Q: The target is imidazole glycerol phosphate synthase subunit HisH: MITILDYGMGNIRSVEKALESLGAACQVRSDLAGCDRLIIPGVGAFGAAMERVGPLAGEIRAFAATGAPVLGICLGQQLLFDSSEELGEHQGLGLIPGRVRYFPPDMGLKVPHMGWSPITICRQDGIGRNVKDGEQAYFVHSLYTDCADKNDVAAVANYGIPFAAMVQRENIYGAQFHPEKSGDVGMRILRSFLEC

The starting nanobody, numbered sequentially along its chain, is: EVQLVESGGGLVQPGGSLRLSCAASGFPFDFFYMSWVRQAPGKGLEWVAVISPDESTTDYVDSVKGRFTISRDNAKKSLYLQMNSLRAEDTAVYYCARTKTFKPKESVNTSVRGQGTLVTVSS

Computed backbone of the complex, before any changes:
């Protein structure tokens, strides 16, 4: 059973519809009961999300430690990391070493990064395995995940700087973009996650 | 534009050494596994070596272990292959490759290679 975690922050309906269109049985829950695969969605501020997720953080870490697949989407990818500088300093789930950072202020580009951008796949053995370099995904974010270990970067995109569009560490996956809003590219990524 | 430019090939006697270089541009070099692959005359591509983005992990095809050393300089966006104790069977065009995996079989199937540099080992 695929669980979409409902912690009160995020567009769960779009993710649920995307999974249903792939023929997947999924449930929206505020706990991990009956969970075989976990999706952590989210939009909004990192600190507020961690306040809501914090009571479950130990359970999420224990679930991840079993080797069961975990996917963080957008804010959910960011929560996988050790910490974020969004509106202060906040601790994350610590599943992937690294920090969430603001884009540099002097890029000459609008923040948030919003719209369709090409991604380049860095790992063929992950959930991006059926995506070709240069295919586009839909982004809307003001911060990015800075992996302490560059081996954890599964796909790269560019917005003034190169950044991790997708991350992967063992059974832990993330996408900074919204696969549920990224057309066929996003559906192929979600299908690949279902097959992990 | 993604570009990979190999250099350092040449004619060398058996037992000799060469150092190949690869200059990379047009992509964030330090996010990718990098490999050397080679093609002997009339043969298919053979994976030779791979190095992780953070330089911490390397692997080699058995026939070159102990003789070849792959390295990279992420600041200079450069990949290297030090080839020692060269043998006639090492004669090939050597390609720098951006790869998506550490696994040898999948590394040969990379989508980006340079023009190659010819290494000829002959007495």
């Amino acid at each position: 059973m695929i669980t979409i975690l409902d912690y009160g922050m995020g567009n769960i309906r779009s993710v649920e519809k995307a999974l249903e269109s792939l023929g997947a049985a999924c449930q929206v829950r505020s706990d991990l009961a009956g969970c075989d695969r976990l999706i952590i969605p989210g939009v909004g501020a990192f600190g507020a999300a961690m306040e809501r997720v914090g009571p479950l953080a130990g359970e999420i870490r224990a679930f991840a430690a079993t080797g069961a697949p975990v996917l963080g989407i957008c804010l959910g990818q960011q929560l996988l990391f050790d910490s974020s500088e969004e509106l202060g300093e906040h601790q994350g789930l610590g599943l992937i070493p690294g920090r969430v950072r603001y884009f540099p202020p002097d890029m000459g580009l609008k923040v948030p990064h919003m719209g369709w951008s090409p991604i380049t796949i860095c790992r063929q053995d992950g959930i991006g395995r059926n995506v070709k370099d240069g295919e586009q995904a839909y982004f809307v974010h003001s911060l990015y995940t800075d992996c302490a270990d560059k081996n954890d970067v599964a796909a790269v995109a560019n917005y003034g700087i190169p950044f991790a569009a997708m991350v992967q560490r063992e059974n832990i996956y993330g996408a900074q973009f919204h696969p549920e809003k990224s057309g066929d590219v996003g559906m192929r990524i979600l299908r690949s996650f279902l097959e992990c | 534009e993604v570009q990979l430019v190999e250099s350092g090939g040449g004619l060398v006697q058996p037992g000799g050494s060469l150092r190949l270089s690869c200059a990379a541009s047009g992509f964030p070099f330090d996010f990718f596994y990098m490999s050397w692959v080679r093609q002997a005359p009339g043969k298919g591509l053979e994976w030779v070596a791979v190095i992780s983005p953070d330089e911490s992990t390397t692997d080699y095809v058995d026939s070159v272990k102990g003789r070849f050393t792959i390295s990279r300089d992420n600041a200079k966006k450069s990949l290297y292959l030090q080839m020692n104790s060269l043998r006639a069977e090492d004669t090939a065009v050597y390609y720098c490759a951006r790869t998506k995996t550490f696994k040898p079989k999948e590394s040969v199937n990379t989508s980006v290679r340079g023009q190659g540099t010819l290494v000829t080992v002959s007495s």

A: Every structure and outcome here is a computed prediction, not a measurement.

Q: The binder's Arg98, in CDR3, forms a salt bridge with target Asp133. Briefly, what does Arg98→Trp do to binding?

A: It is predicted to impair it severely, so Arg98 stays. No reliable pose emerges, but a bulky, uncharged ring probably fits poorly beside Asp133.

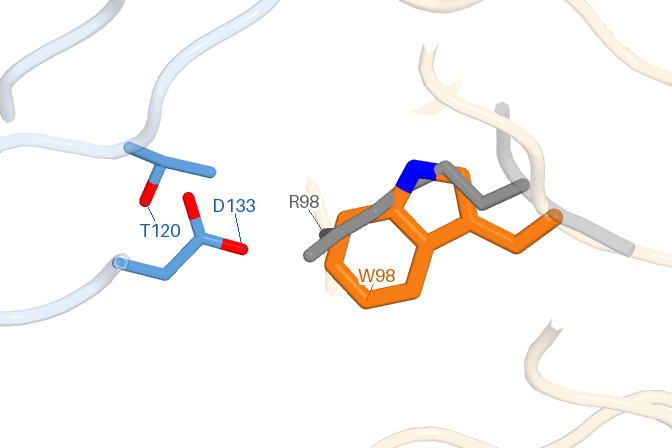
Arg98→Trp, with the old side chain gray, the new one orange, and target Thr120 and Asp133 blue. Throughout, dashed lines are the polar contacts of just the one model drawn; some don't hold up in repeat predictions, and the text doesn't count them.

Q: In CDR1, Asp30 grazes target Lys150, while Phe32 rests against target Thr120, Cys122 and Val156. Would Asp30→Gln with Phe32→Tyr hurt binding?

A: Yes, the pair is predicted to hurt badly and is dropped. The binder cannot be placed confidently, and neither mutation can be blamed individually.

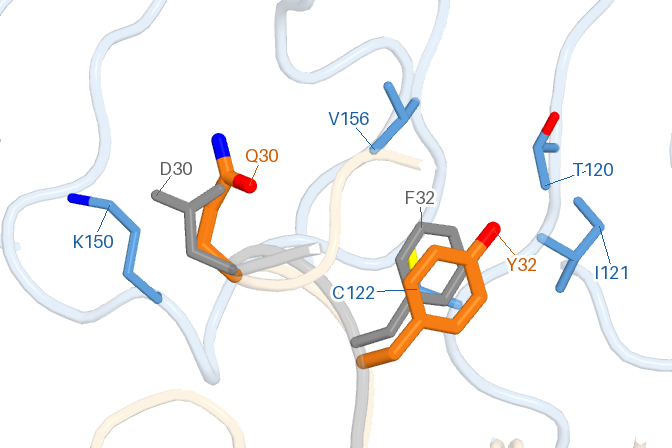
Asp30→Gln and Phe32→Tyr, with target Thr120, Cys122, Lys150 and Val156.

Q: Phe31 nestles among target Lys150, Val153, Val156 and Pro162. Is Phe31→Tyr a gain, a loss or neutral?

A: Neutral in the prediction, so Phe31 remains. Tyrosine keeps all those contacts except Pro162, suggesting that either aromatic ring suits this largely nonpolar patch.

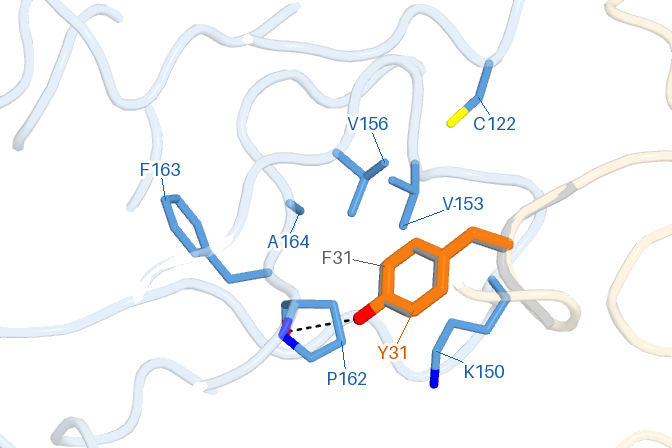
Phe31→Tyr, with target Lys150, Val153, Val156 and Pro162.

Q: CDR3's Lys100 lies along target Ile121, Cys122 and Gln124, with a backbone hydrogen bond to Gln124 and a salt bridge to Asp133. Does Lys100→Ile leave affinity intact?

A: No, predicted affinity drops, and lysine stays. There is no dependable pose, though a short, branched, uncharged side chain presumably cannot replace the reach to Asp133.

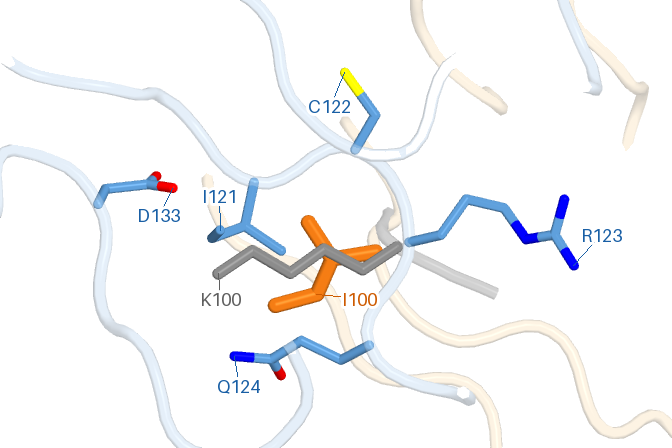
Lys100→Ile, with target Ile121, Cys122, Gln124 and Asp133.

Q: Asp30 only brushes target Lys150. How does Asp30→Tyr affect binding?

A: No real effect is predicted, so it is not kept. Tyrosine skims target Lys150 and Pro162, and binder Phe31 gains a backbone hydrogen bond to target Arg123. Position 30 seems peripheral.

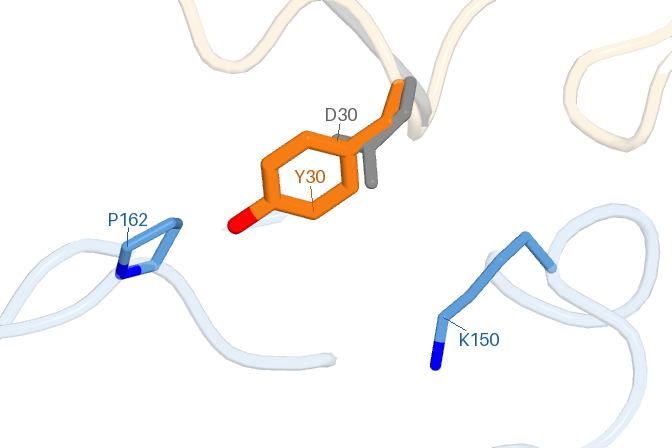
Asp30→Tyr, with target Lys150 and Pro162.

Q: Would Lys100→Arg, replacing the lysine paired with target Asp133, hurt how the binder sticks?

A: No, the prediction barely changes, and Lys100 stays. Arginine preserves the salt bridge and backbone bond, adding hydrogen bonds to target Gln124 and the Val131 backbone. Length and positive charge appear to be what matter.

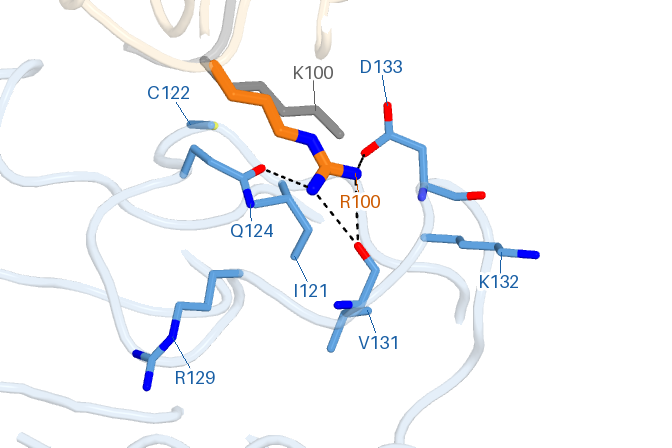
Lys100→Arg, with target Ile121, Gln124, Val131 and Asp133.

Q: Phe32 covers target Thr120, Cys122 and Val156. How would you label Phe32→Glu: gain, loss or neutral?

A: A predicted gain, making this the best design so far. Glutamate keeps only Cys122. Binder Pro28 shifts from target Pro162 to Thr120, Phe31's backbone bonds to target Arg123, and Lys100 bonds to the target's Ile121 backbone, while Phe31 and Tyr33 lose some packing. The new hydrogen bonds may outweigh those losses.

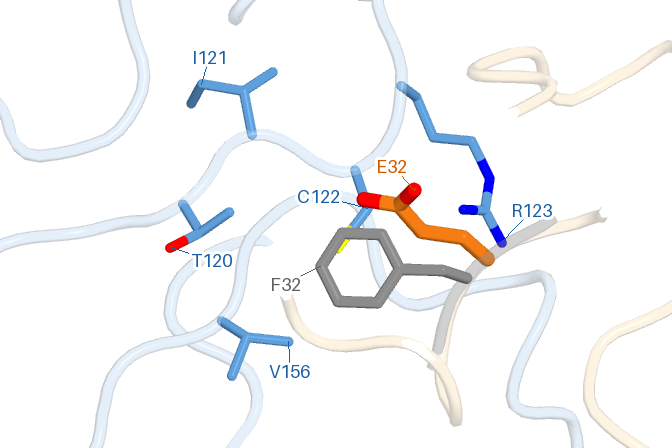
Phe32→Glu, with target Thr120, Cys122, Arg123 and Val156.

Q: CDR1's Pro28 now sits against target Thr120 and Val156, while CDR3's Asn109 makes no lasting contact. Does affinity survive Pro28→Tyr with Asn109→Ser?

A: No, computed affinity falls sharply, and both are discarded. No trustworthy pose results. Crowding at position 28 is plausible, but the two effects cannot be separated.

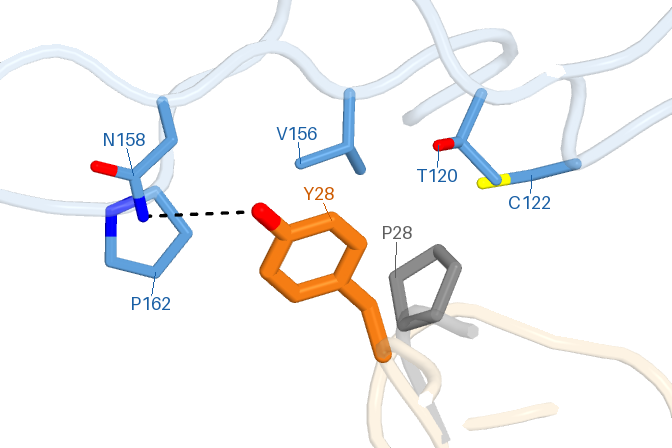
Pro28→Tyr, with target Thr120, Val156 and Pro162.

Q: Lys100 bonds to target Ile121, Gln124 and Asp133. Nearby Phe102 touches target Arg123, Asp125, Ala154 and Gln168, its backbone bonding to Asp125. What does Lys100→Trp with Phe102→Leu do to binding?

A: It greatly impairs predicted binding, so neither carries forward. The pose is uncertain; losing the charge, the phenyl ring or both could be responsible.

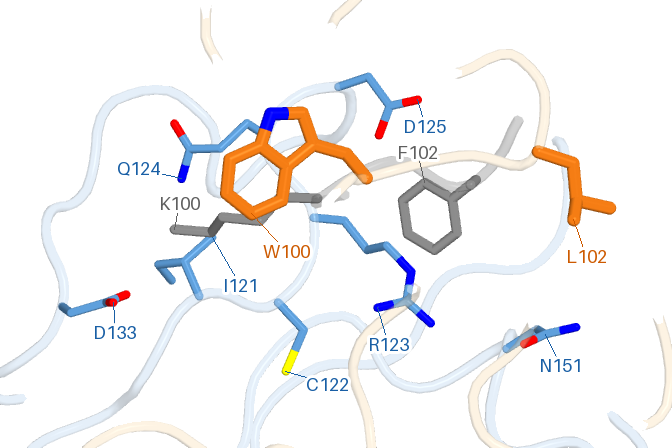
Lys100→Trp and Phe102→Leu laid onto the earlier design's pose, with target Arg123, Gln124, Asp125 and Asp133.

Q: Glu32 touches target Cys122, and CDR2's Pro53 scarcely reaches target Arg123, Lys150 and Asn151. Would Glu32→Phe with Pro53→Ala hurt?

A: No, it should actually help, and this becomes the best design so far. Phe32 regains its original contacts, while Ala53 settles against target Lys150 and Asn151, its backbone bonding to Asn151. Binder Phe31 adds target Lys150 and Phe163, although Arg98 loses its salt bridge. Only Pro53→Ala distinguishes this design from the start, so it accounts for the gain over that sequence, perhaps by freeing the backbone.

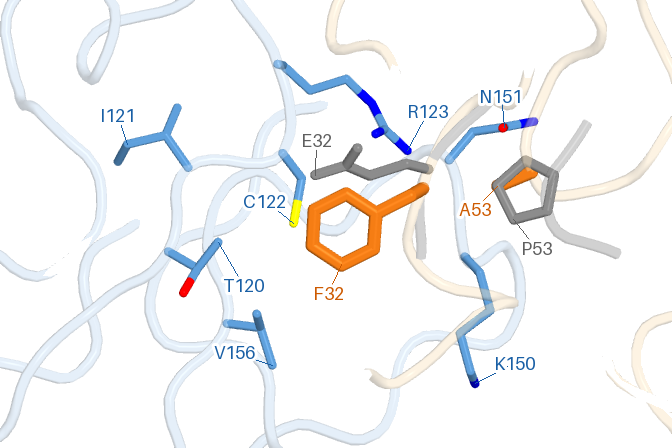
Glu32→Phe and Pro53→Ala, with target Cys122, Lys150, Asn151 and Val156.

Q: Pro28 is back against target Val156 and Pro162. Is Pro28→Phe a gain, a loss or neutral?

A: A predicted loss, so proline stays. The ring keeps both contacts and adds target Asn158, but binder Phe31 loses target Phe163. Extra bulk may displace the loop.

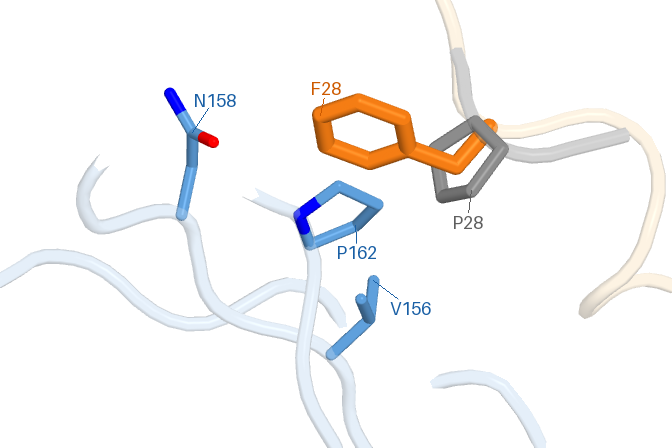
Pro28→Phe, with target Val156, Asn158 and Pro162.

Q: Does Pro28→Gly, at that same contact with target Val156 and Pro162, leave affinity intact?

A: No, modelled affinity drops, and proline stays again. Glycine makes only a glancing contact with Pro162. Proline probably offers a useful combination of compact packing and rigidity.

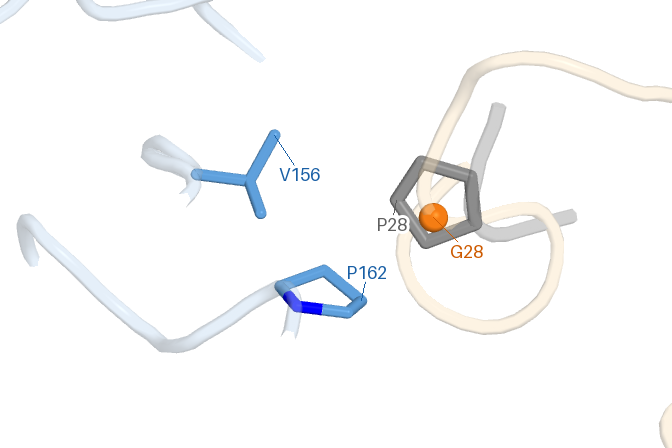
Pro28→Gly, with target Val156 and Pro162.

Q: Phe31 occupies the patch around target Val153 and Val156, and Tyr33 leans on target Arg123 and hydrogen-bonds to it. What do Phe31→Tyr and Tyr33→Asn together do to binding?

A: They are predicted to impair it heavily and are dropped. Tyr31 retains most contacts, but Asn33 hardly reaches Arg123, and binder Ala53 loses its packing against target Asn151. Since Phe31→Tyr alone is neutral in the starting design, suspicion falls on position 33.

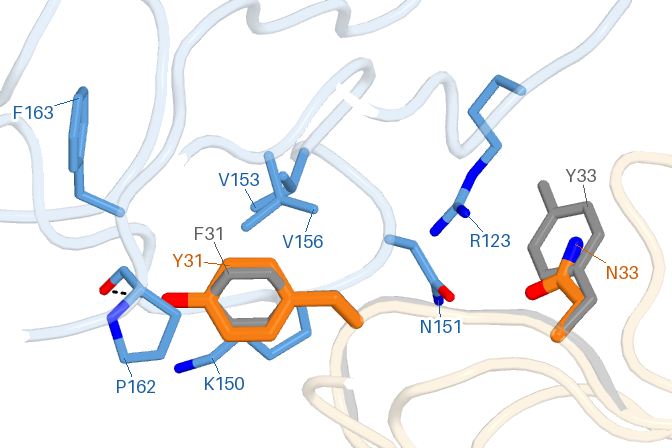
Phe31→Tyr and Tyr33→Asn, with target Arg123, Asn151, Val153 and Val156.

Q: Would Tyr33→Leu alone, replacing the ring against target Arg123, hurt binding?

A: Yes, it's predicted to hurt, so Tyr33 remains. Leucine finds no stable contact, and binder Phe31 loses its backbone bond to Arg123. Tyrosine's ring and hydroxyl likely help hold that arginine in place.

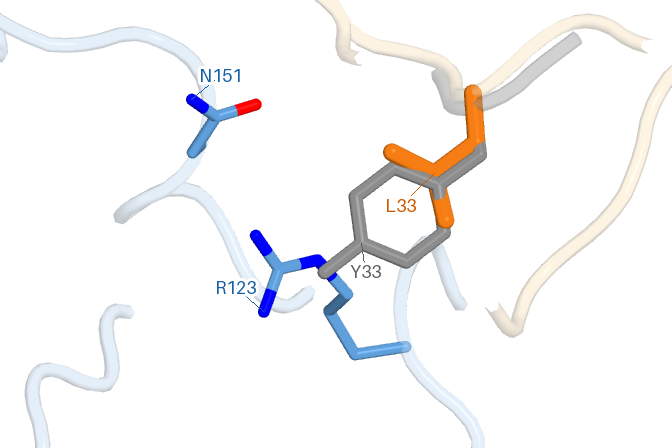
Tyr33→Leu, with target Arg123 and Asn151.

Q: Pro28 meets target Val156 and Pro162, and CDR2's Ser52 just grazes target Asn151. Is Pro28→Leu with Ser52→Met a gain, a loss or neutral?

A: A large predicted loss, and neither is kept. Leu28 retains both contacts and Met52 presses against Asn151, but binder Phe31 and Phe32 lose part of their packing. Either larger side chain might dislodge those rings, and salt bridges gained by binder Asp30 and Arg98 do not compensate.

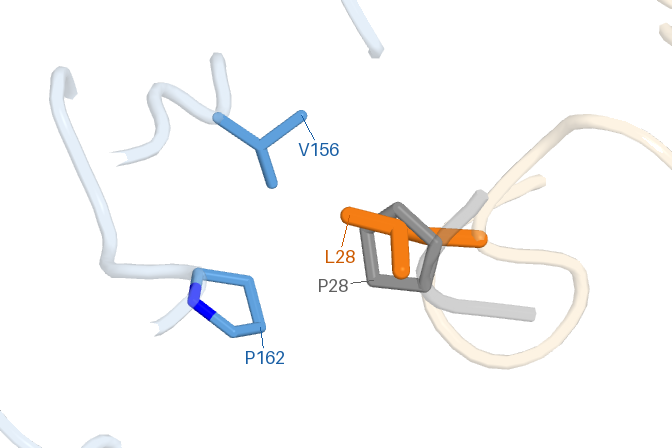
Pro28→Leu, with target Val156 and Pro162.

Q: Lys100 runs along target Ile121 through Gln124 and pairs with Asp133. Does Lys100→Trp by itself preserve affinity?

A: No, expected affinity drops steeply, so lysine stays. No convincing pose emerges, but the result fits a need for a slender, positive side chain, even with Phe102 present.

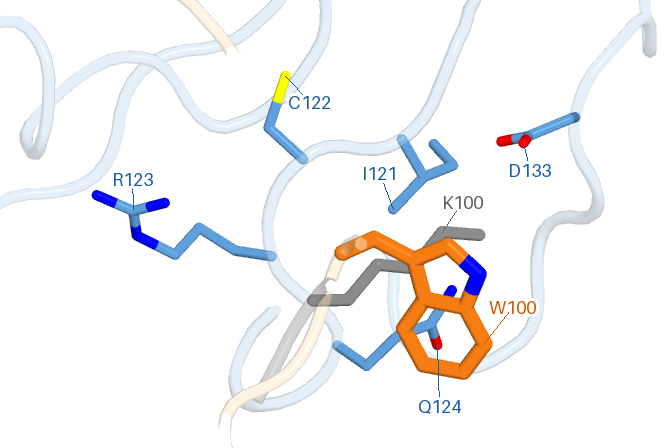
Lys100→Trp, with target Ile121, Arg123, Gln124 and Asp133.

Q: CDR2's Asp54 hydrogen-bonds to target Asn151 and sits near target Asp149. What does Asp54→Ser do to binding?

A: It improves predicted binding, giving the best design so far. Serine hydrogen-bonds to both residues, and its backbone and binder Ser56 also bond to Asn151. Replacing repulsion between two negative charges with a hydrogen bond is the likely reason.

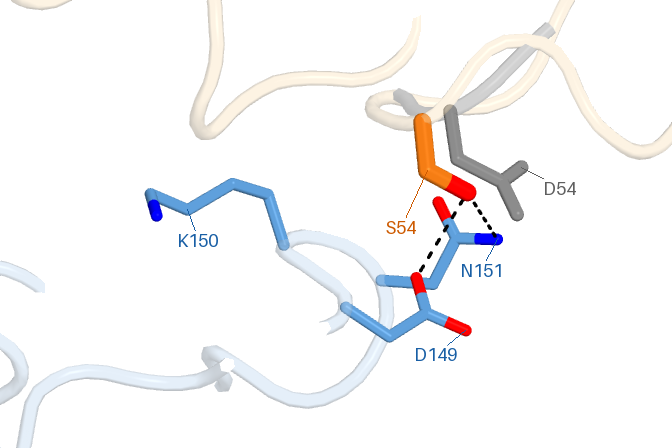
Asp54→Ser, with target Asp149, Lys150 and Asn151.

Q: Which design is best overall?

A: The one carrying Pro53→Ala and Asp54→Ser, which has a confidently modelled interface and is predicted to bind far better than the start: EVQLVESGGGLVQPGGSLRLSCAASGFPFDFFYMSWVRQAPGKGLEWVAVISASESTTDYVDSVKGRFTISRDNAKKSLYLQMNSLRAEDTAVYYCARTKTFKPKESVNTSVRGQGTLVTVSS

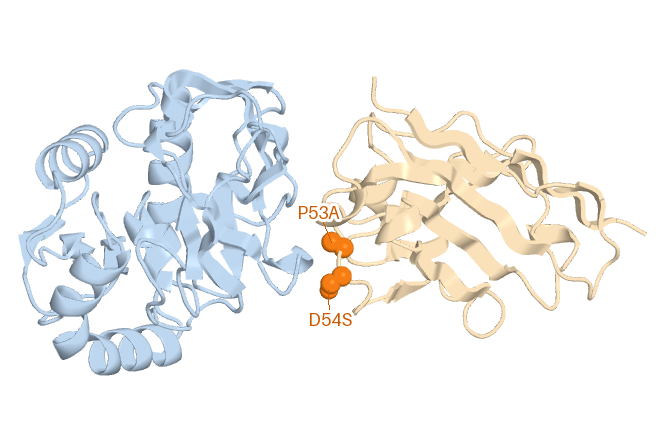
The final complex, with the target pale blue, the binder pale orange, and the Pro53→Ala and Asp54→Ser side chains as orange spheres.

Q: What does this target want from a binder?

A: In CDR1, the predictions favor compact Pro28 and an aromatic residue at 31 on the nonpolar patch around target Val156, plus Tyr33 against target Arg123. Position 32 accommodates phenylalanine or glutamate.

In CDR2, they favor small, uncharged residues: alanine at 53 and serine at 54, offering hydrogen bonds around target Asp149 and Asn151. In CDR3, they favor long, positive side chains facing target Asp133: arginine at 98, and lysine or arginine at 100.

They argue against hydrophobic replacements at 98 or 100, bulk or glycine at 28, losing the ring at 33, proline at 53, and a negative charge beside target Asp149.